Tuning a minibinder against a bacterial OB-fold protein

The target is an OB-fold domain-containing protein from Pseudomonadota: MKTAAQSLIVLALTAFTLPSTAMSAELVTVADLHAKRSELGGKQVTVTGQVVKVNNDIMKRNFIHMQDGTGSGKTGKVIFTSQETAKVGDEISATGTVKLDVDFGMGYFYPVLVEKAAFKPAK

The starting design was an 89-residue minibinder: NEEEYEEGYIYYSDEELDKMVNTLLVISMGIFEDRARKALKRIFKKMSRKQFRKLMEKFKEKYFETKGEEGAEEYEEALDVMEKVKREL

The two are predicted to dock like this:
């Protein structure tokens, strides 16, 4: 009996010439991040500024607080979460994903965070 | 006068208190906003004084694990706020 040899489907999957879905991170200020947070939700952003507070190992990630001289009061700082860390006083560029209305338990919500951030020196 | 059996209070297990500490750590990072104060009130509302002290001891231990001695001033500020909120309940 002959076999119906038809299944040699050539993979069309060597076409990884697709552009990386790596983000076009939008460069924003701290003030802009707060003011435009509804538009930025789910997007990658880069913020450059100075680390003013660091809390490591909270809920399995580090919390890095940055200011860049824009905004005031509640809109003068932004929090990044990351598996990386930084030191108070560092000047860095932080790139991550904007997340809105983050629930930290007991009904405590943060209106905006930048999650899964990566840090590099800003010089 | 600190009573484990105070009427109207909830007993929280160590596990429940540990979860609360994580939320307190996050609150302390953005401390003294209205939503932070409301959350502190919700957490402390049903606690006896004995349980509140135990929670504060756990918070202190975890806070210094994350910040080391460099965090002492920030810890004292956070503690003062939390004690003030509890006192007003």
């Amino acid at each position: 009996m002959k076999t119906a040899a038809q299944s040699l489907i050539v993979l069309a999957l060597t076409a990884f010439t697709l552009p990386s879905t790596a983000m076009s991170a939008e460069l924003v200020t701290v003030a802009d991040l707060h003011a435009k947070r509804s538009e930025l939700g789910g997007k990658q952003v880069t913020v450059t500024g100075q680390v003013v507070k660091v809390n490591n190992d909270i809920m399995k990630r580090n919390f890095i607080h940055m200011q860049d001289g824009t905004g005031s009061g509640k809109t003068g700082k932004v929090i990044f979460t990351s598996q990386e860390t930084a030191k108070v006083g560092d000047e860095i560029s932080a790139t991550g994903t904007v997340k809105l209305d983050v629930d930290f338990g007991m009904g405590y919500f943060y209106p905006v965070l930048v999650e899964k951030a990566a840090f590099k020196p800003a010089k | 006068n600190e009573e484990e059996y105070e009427e109207g209070y909830i007993y929280y297990s160590d596990e429940e208190l540990d979860k609360m500490v994580n939320t307190l750590l996050v609150i302390s990072m953005g401390i003294f906003e209205d939503r932070a104060r409301k959350a502190l009130k919700r957490i402390f509302k049903k606690m006896s004084r004995k349980q509140f002290r135990k929670l504060m001891e756990k918070f202190k231990e975890k806070y210094f694990e994350t910040k080391g001695e460099e965090g002492a001033e920030e810890y004292e500020e956070a503690l003062d706020v939390m004690e003030k909120v509890k006192r007003e309940l």

The site was built mainly from the target's strands. One side offered polar Lys53, Asn55 and Asp57 alongside Ile58, Met59, Phe63 and His65. The other, from Phe104 to Pro111, included Met106, Tyr108 and Tyr110. The binder initially met this surface with its first two helices. All structures and effects on binding described here are computed estimates that have not been tested experimentally.

1. The first mutant was Ile27Thr, in helix 1, where the isoleucine packed against the target's Tyr108. Modeling suggested that the binder lost a great deal of affinity. No reliable bound arrangement emerged. Threonine is branched like isoleucine but smaller and polar, so it probably made a poor cover for the aromatic ring.

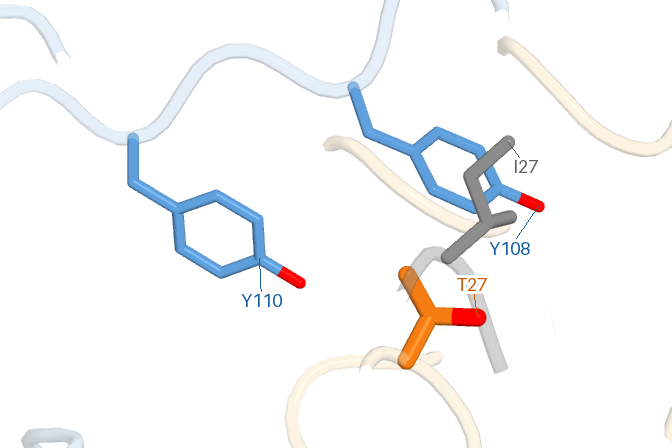
Ile27Thr beside the target's Tyr108 and Tyr110, with the old side chain in gray, the new one in orange and target residues in blue. The close-ups each come from a single predicted structure, whose polar contacts are dashed; a bond that most other predictions lack is treated as absent in the text.

2. Met29His changed a helix 1 residue that lay against the target's Asn55, Ile58, Phe63 and His65. The predicted effect on affinity was detrimental. The mutant could not be placed on the target with confidence, perhaps because a rigid, polar ring suited this partly greasy patch less well than methionine did.

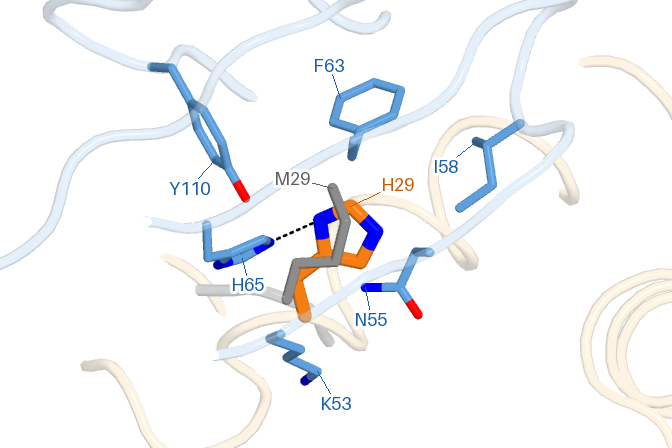
Met29His among target residues including Asn55, Ile58, Phe63 and His65.

3. Arg42Ile, in helix 2, replaced an arginine that hydrogen-bonded to the target's backbone at Met106 and Gly107. This mutant was predicted to be a better binder than the starting design, and it became the current lead. Ile42 only grazed Met106, while the binder's Arg35 picked up packing against Tyr110. The arginine's hydrogen bonds were apparently dispensable, though the contacts did not clearly explain the gain.

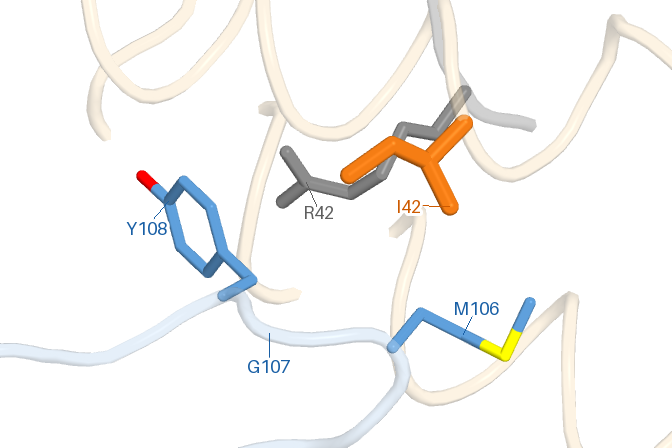
Arg42Ile near the target's Met106, Gly107 and Tyr108.

4. Met29Val altered a methionine that, in the current lead, packed on the target's Asn55, Phe63 and His65 and made a backbone hydrogen bond to Lys53. The complex was expected to form more readily, and the substitution was kept. Valine preserved the hydrogen bond and traded His65 for Ile58, while the binder's Val26 reached Phe63. Together with the histidine result, this suggested a preference for a compact, nonpolar side chain.

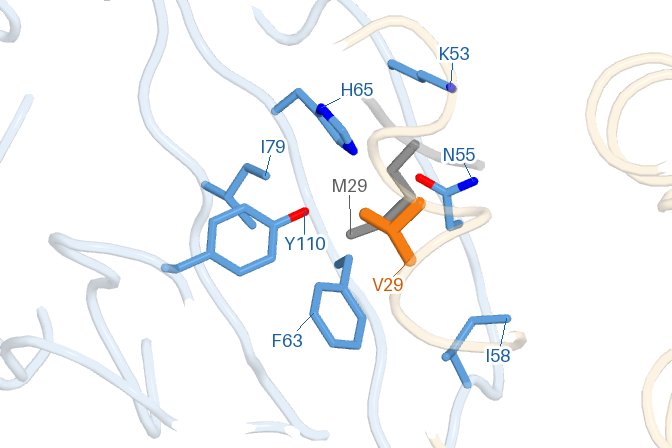
Met29Val with target residues including Lys53, Asn55, Ile58, Phe63 and His65.

5. Asp34Val and Arg35Phe came together in helix 2. Asp34 brushed the target's Lys74, and Arg35 packed on Tyr108 and Tyr110. The pair was modeled as strongly unfavorable for binding. With no dependable complex to inspect, the cause was unclear, although both substitutions swapped a charged side chain for a hydrophobic one.

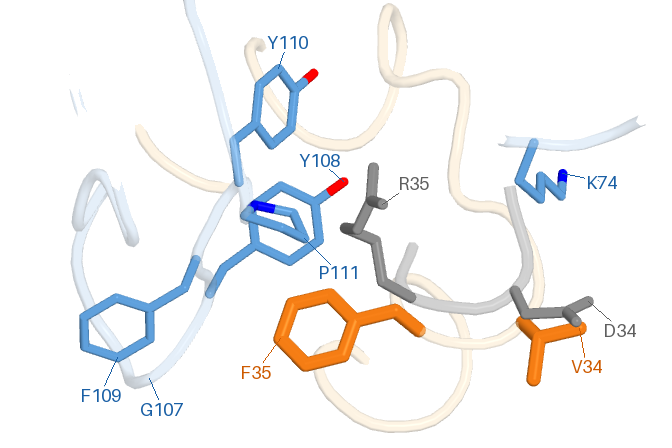
Arg35Phe and Asp34Val near target residues including Lys74, Tyr108 and Tyr110.

6. The next mutant combined Ile27Leu, Ala39Val and Glu74Gln. Ile27 and Ala39 both rested on the target's Tyr108, while the binder's Glu74, in helix 4, lightly touched Lys53, Val54 and Asn55. By prediction, these substitutions made the binder far inferior to the current lead. Its position on the target became uncertain. Reshaping two contacts with one tyrosine may have spoiled the fit, but no substitution could be singled out.

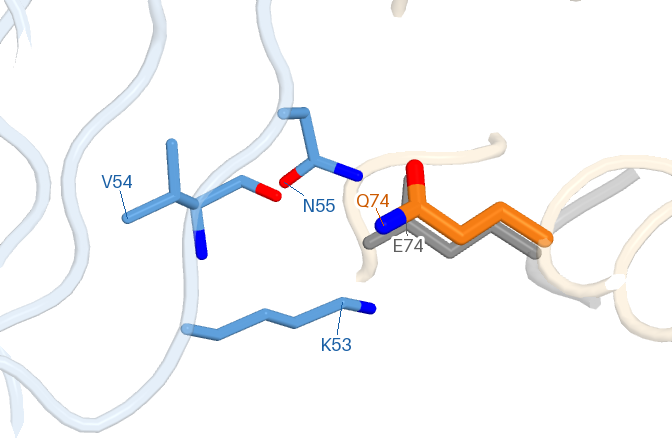
Glu74Gln near the target's Lys53, Val54 and Asn55, with the mutant laid onto the earlier design's pose.

7. Arg35Ser and Ile43Met changed two helix 2 residues, the first packed against the target's Tyr108 and Tyr110 and the second against Met106. Modeling pointed to a large loss of affinity, and no convincing complex was found. Serine offers little packing surface and methionine is more flexible than isoleucine, so either might have loosened the helix's hold.

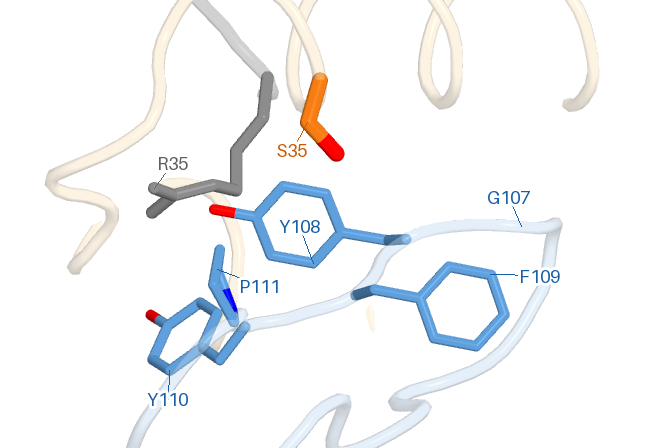
Arg35Ser beside the target's stretch from Gly107 to Pro111.

8. Ala36Val was paired with Glu74Arg. Ala36, in helix 2, just reached the target's Tyr108, and Glu74 sat at the edge of Lys53, Val54 and Asn55. The computed effect on affinity was severely detrimental, with no settled binding arrangement. Valine could have crowded the tyrosine, or arginine could have been repelled by Lys53.

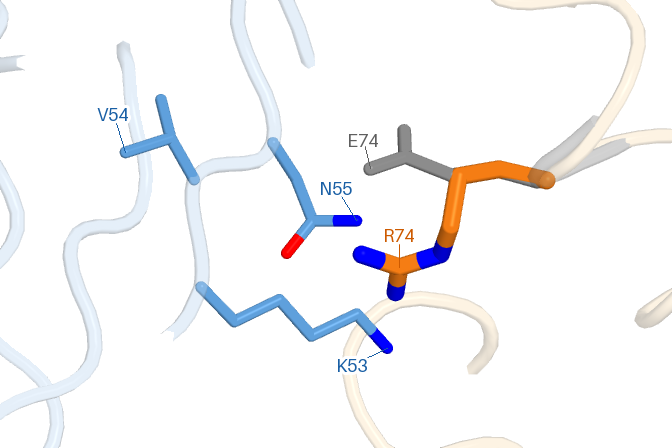
Glu74Arg near the target's Lys53, Val54 and Asn55, with the mutant superimposed on the earlier design's pose.

9. Glu74Lys reversed the charge of that same glancing contact with the target's Lys53, Val54 and Asn55, this time alone. The mutant was predicted to be a much worse binder than the current lead and had no trustworthy pose. A positive charge near Lys53 was a plausible cause, consistent with the arginine mutant.

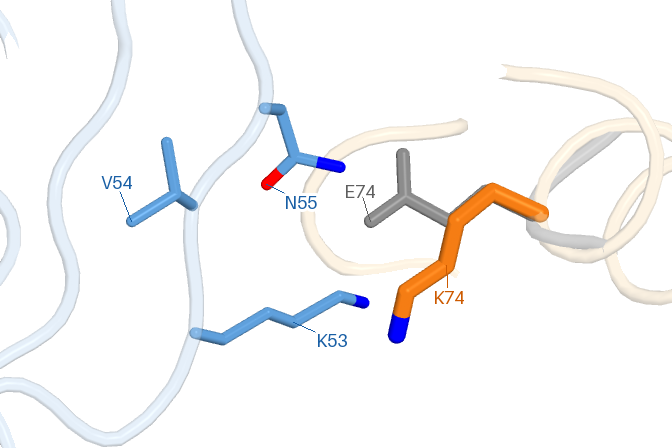
Glu74Lys near the target's Lys53, Val54 and Asn55, with the mutant laid onto the earlier design's pose.

10. Met20Ser, Asn22His and Asp34Tyr were introduced together. In helix 1, Met20 packed on the target's Met106 and Asn22 on Met59, while Asp34 skimmed Lys74. The complex was expected to form far less readily, and its geometry could not be pinned down. Losing the hydrophobic contact between methionines may have mattered, but so may either new ring.

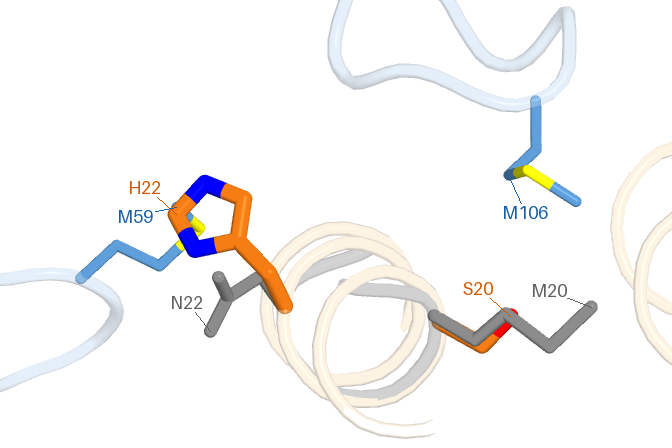
Asn22His and Met20Ser with the target's Met59 and Met106, the mutant overlaid on the earlier design's pose.

11. Leu25Gly removed a helix 1 side chain that made only faint contact with the target's Ile58 and Met59. The change was modeled as highly unfavorable for binding, leaving no credible pose. Such a small contact hardly explained the loss. Glycine tends to destabilize helices, so it may have weakened the one carrying much of the interface.

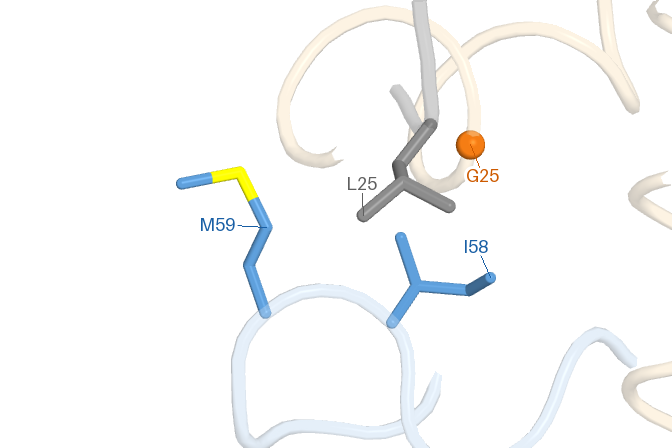
Leu25Gly near the target's Ile58 and Met59, with the mutant placed on the earlier design's pose.

12. Gly30Leu was combined with Glu74Gln. Gly30, in the loop after helix 1, scarcely touched the target's Tyr108 and Tyr110, and Glu74 had its light contact with Lys53, Val54 and Asn55. The pair was predicted to make the binder far superior, and this mutant became the current lead. Leu30 packed on both tyrosines, and Gln74 hydrogen-bonded to Asn55 and the backbone of Val54. Elsewhere, the binder's Tyr63 gained contact with Ile58, while Val26 lost Phe63 and Tyr108. Leucine probably filled a hydrophobic gap and glutamine supplied a hydrogen-bond donor, but their shares could not be separated.

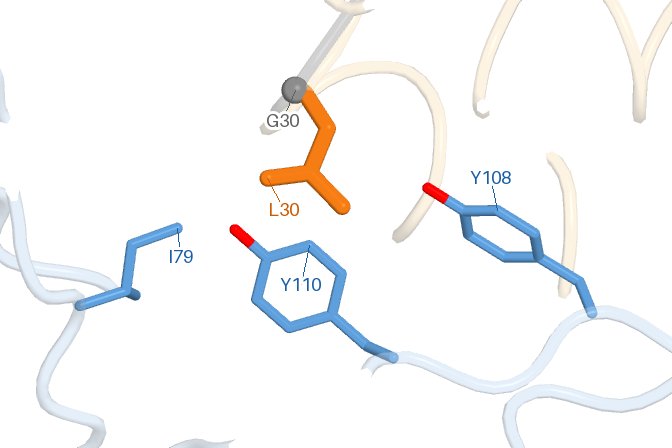
Gly30Leu with the target's Ile79, Tyr108 and Tyr110.

13. Glu33Asp shortened a loop residue that hydrogen-bonded to the target's Tyr110. Modeling suggested a steep drop in affinity. Asp33 lay against the target's Lys74 instead, and the binder's Leu25 and Tyr63 lost their packing on Met59 and Ile58. Aspartate was probably too short to keep the hydrogen bond, which seemed to matter in this arrangement.

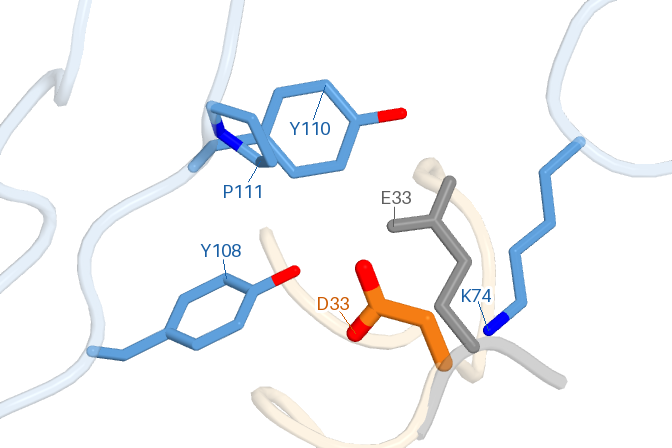
Glu33Asp with the target's Lys74, Tyr108, Tyr110 and Pro111, the old binder laid onto the new pose.

14. Asn22Glu put a longer, charged side chain where asparagine packed on the target's Met59. The expected effect on affinity was sharply detrimental. Glu22 kept only a trace of that contact, and the binder's Lys67 moved its hydrogen bond from the backbone of Asp57 to that of Asn56. A carboxylate was likely a poor neighbor for the nonpolar methionine.

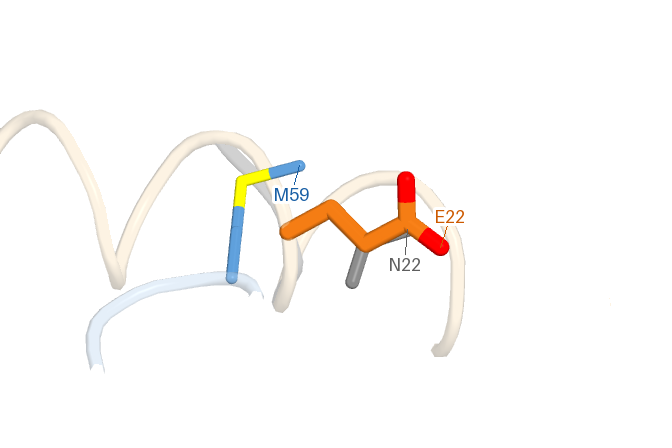
Asn22Glu beside the target's Met59.

15. Ile42Arg restored the original arginine alongside Thr66Lys and Lys67Gln in helix 3. Ile42 had no steady target contact, Thr66 grazed the target's Asp57, and Lys67 packed on Asp57 and hydrogen-bonded to its backbone. The mutant was computed to be a far worse binder than the current lead. Arg42 and Gln67 made only marginal contacts, Lys66 made no lasting one, and Val29 lost its backbone bond to Lys53. The two lost hydrogen bonds may have contributed.

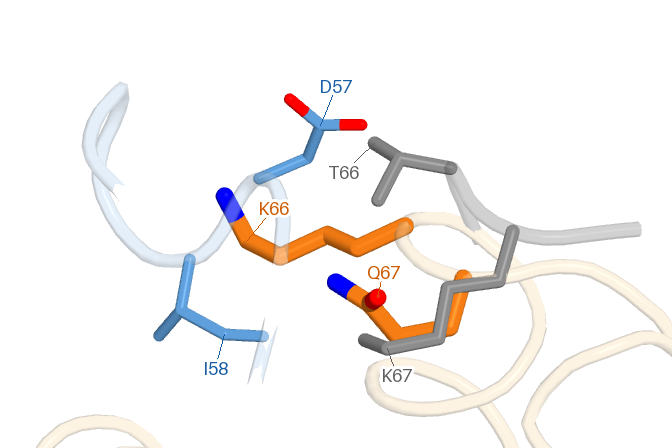
Lys67Gln and Thr66Lys near the target's Asp57 and Ile58, the old binder laid onto the new pose.

16. Arg35Asn joined Ile42Arg and Thr66Lys. Arg35 packed on the target's Tyr108, Tyr110 and Pro111, whereas Ile42 and Thr66 offered little contact. The complex was predicted to form less readily. The binder shifted, with Arg42 hydrogen-bonding to the backbone of Gly107 and Lys66 forming a salt bridge with Asp57. Asn35 made only light contacts, however, and packing on Ile58, Met59 and Phe63 by the binder's Tyr63, Leu25 and Val29 was lost. The new polar bonds apparently did not make up the difference.

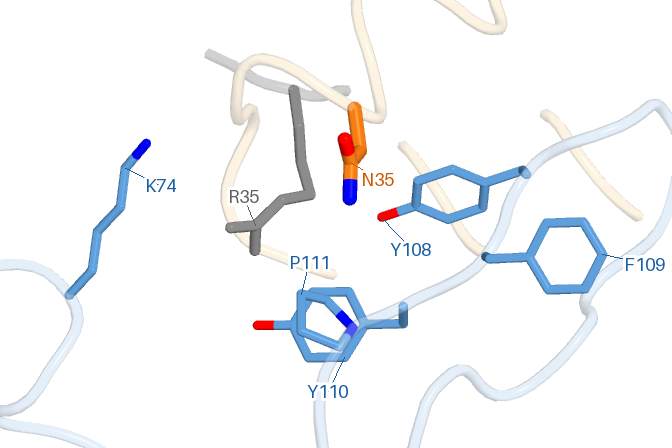
Arg35Asn with the target's Lys74, Tyr108, Phe109, Tyr110 and Pro111.

17. Arg35Asn was then tried alone, replacing the long side chain that lay along the target's Tyr108, Tyr110 and Pro111. Its modeled effect was very unfavorable for binding. Asn35 only brushed Tyr108, and the binder also lost packing on Gly105, Met59 and Ile58. In this setting, asparagine seemed unable to replace the surface that arginine provided.

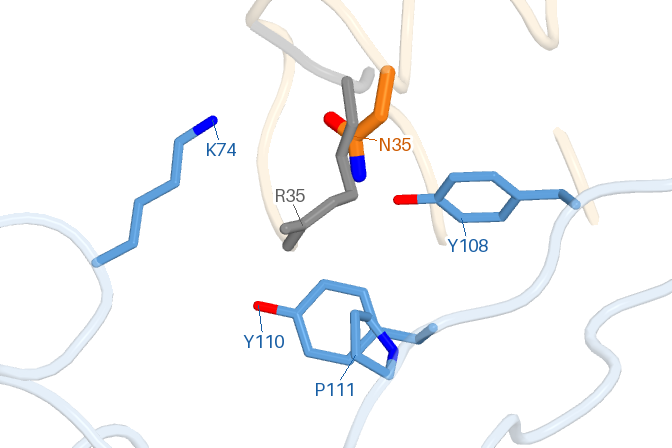
Arg35Asn near the target's Lys74, Tyr108, Tyr110 and Pro111.

18. Glu33Asp, Arg35Asn and Lys67Gln were combined. Glu33 hydrogen-bonded to the target's Tyr110, Arg35 packed on both tyrosines and Pro111, and Lys67 held the backbone of Asp57. The trio was predicted to make the binder superior to the current lead, and all three were kept. The binder shifted, letting Asn35 pack on Tyr108 and hydrogen-bond to the backbone of Phe109. Gln67 bonded to Asn55 and the backbone of Asn56, and Val29 gained a backbone bond to His65, while Asp33 made only light contacts. Since Glu33Asp and Arg35Asn each fared badly alone, the benefit probably came from a new fit that depended on the combination.

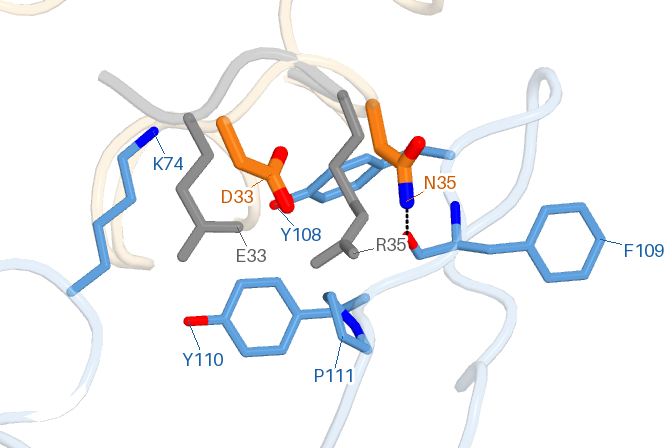
Arg35Asn and Glu33Asp with target residues including Tyr108, Phe109 and Tyr110, the old binder laid onto the new pose.

That mutant was the best design overall, with a confidently modeled interface and far better predicted binding than the start. It carried Met29Val, Gly30Leu, Glu33Asp, Arg35Asn, Arg42Ile, Lys67Gln and Glu74Gln.

The final sequence was: NEEEYEEGYIYYSDEELDKMVNTLLVISVLIFDDNARKALKIIFKKMSRKQFRKLMEKFKEKYFETQGEEGAEQYEEALDVMEKVKREL

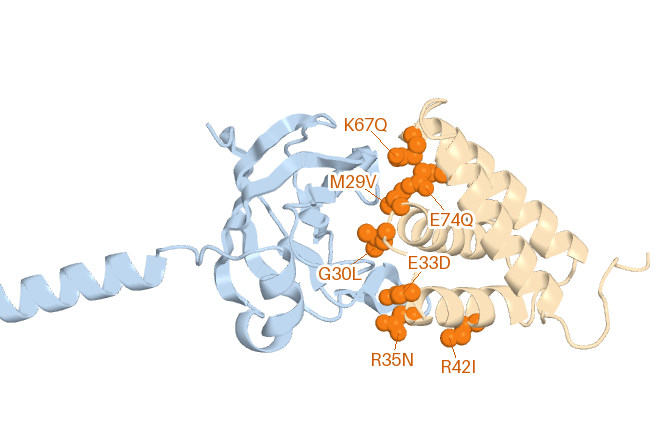
The whole final complex, with the target in pale blue, the binder in pale orange and the side chains that differ from the start as orange spheres.

For this target, the predictions favored close, mostly nonpolar packing around its Tyr108, supplied by the binder's Thr23, Val26, Ile27, Leu30, Asn35, Ala36 and Ala39. Leu30 also reached Phe63, Ile79, Phe104 and Tyr110, with Ile31 beside it on the target's Ile79 and Lys74. Hydrophobic Met20 and Ile43 covered Met106, neutral Asn22 lay on Met59, and a compact valine at position 29 suited Asn55 and Ile58.

Around that core, the favored design used neutral polar groups. The binder's Thr23 and Asn35 bonded to the target's backbone at Phe104 and Phe109, Gln67 to Asn55 and Asn56, and the backbone of Val29 to Lys53 and His65. Gln74 and Ile42 were retained, though neither was among the final interface's main contacts.

In the binder, the predictions argued against threonine at position 27, histidine at 29, glycine at 25, glutamate at 22 and positive charge at 74. They favored shorter side chains at 33 and 35 only as a pair accompanied by Gln67, and disfavored shortening either alone.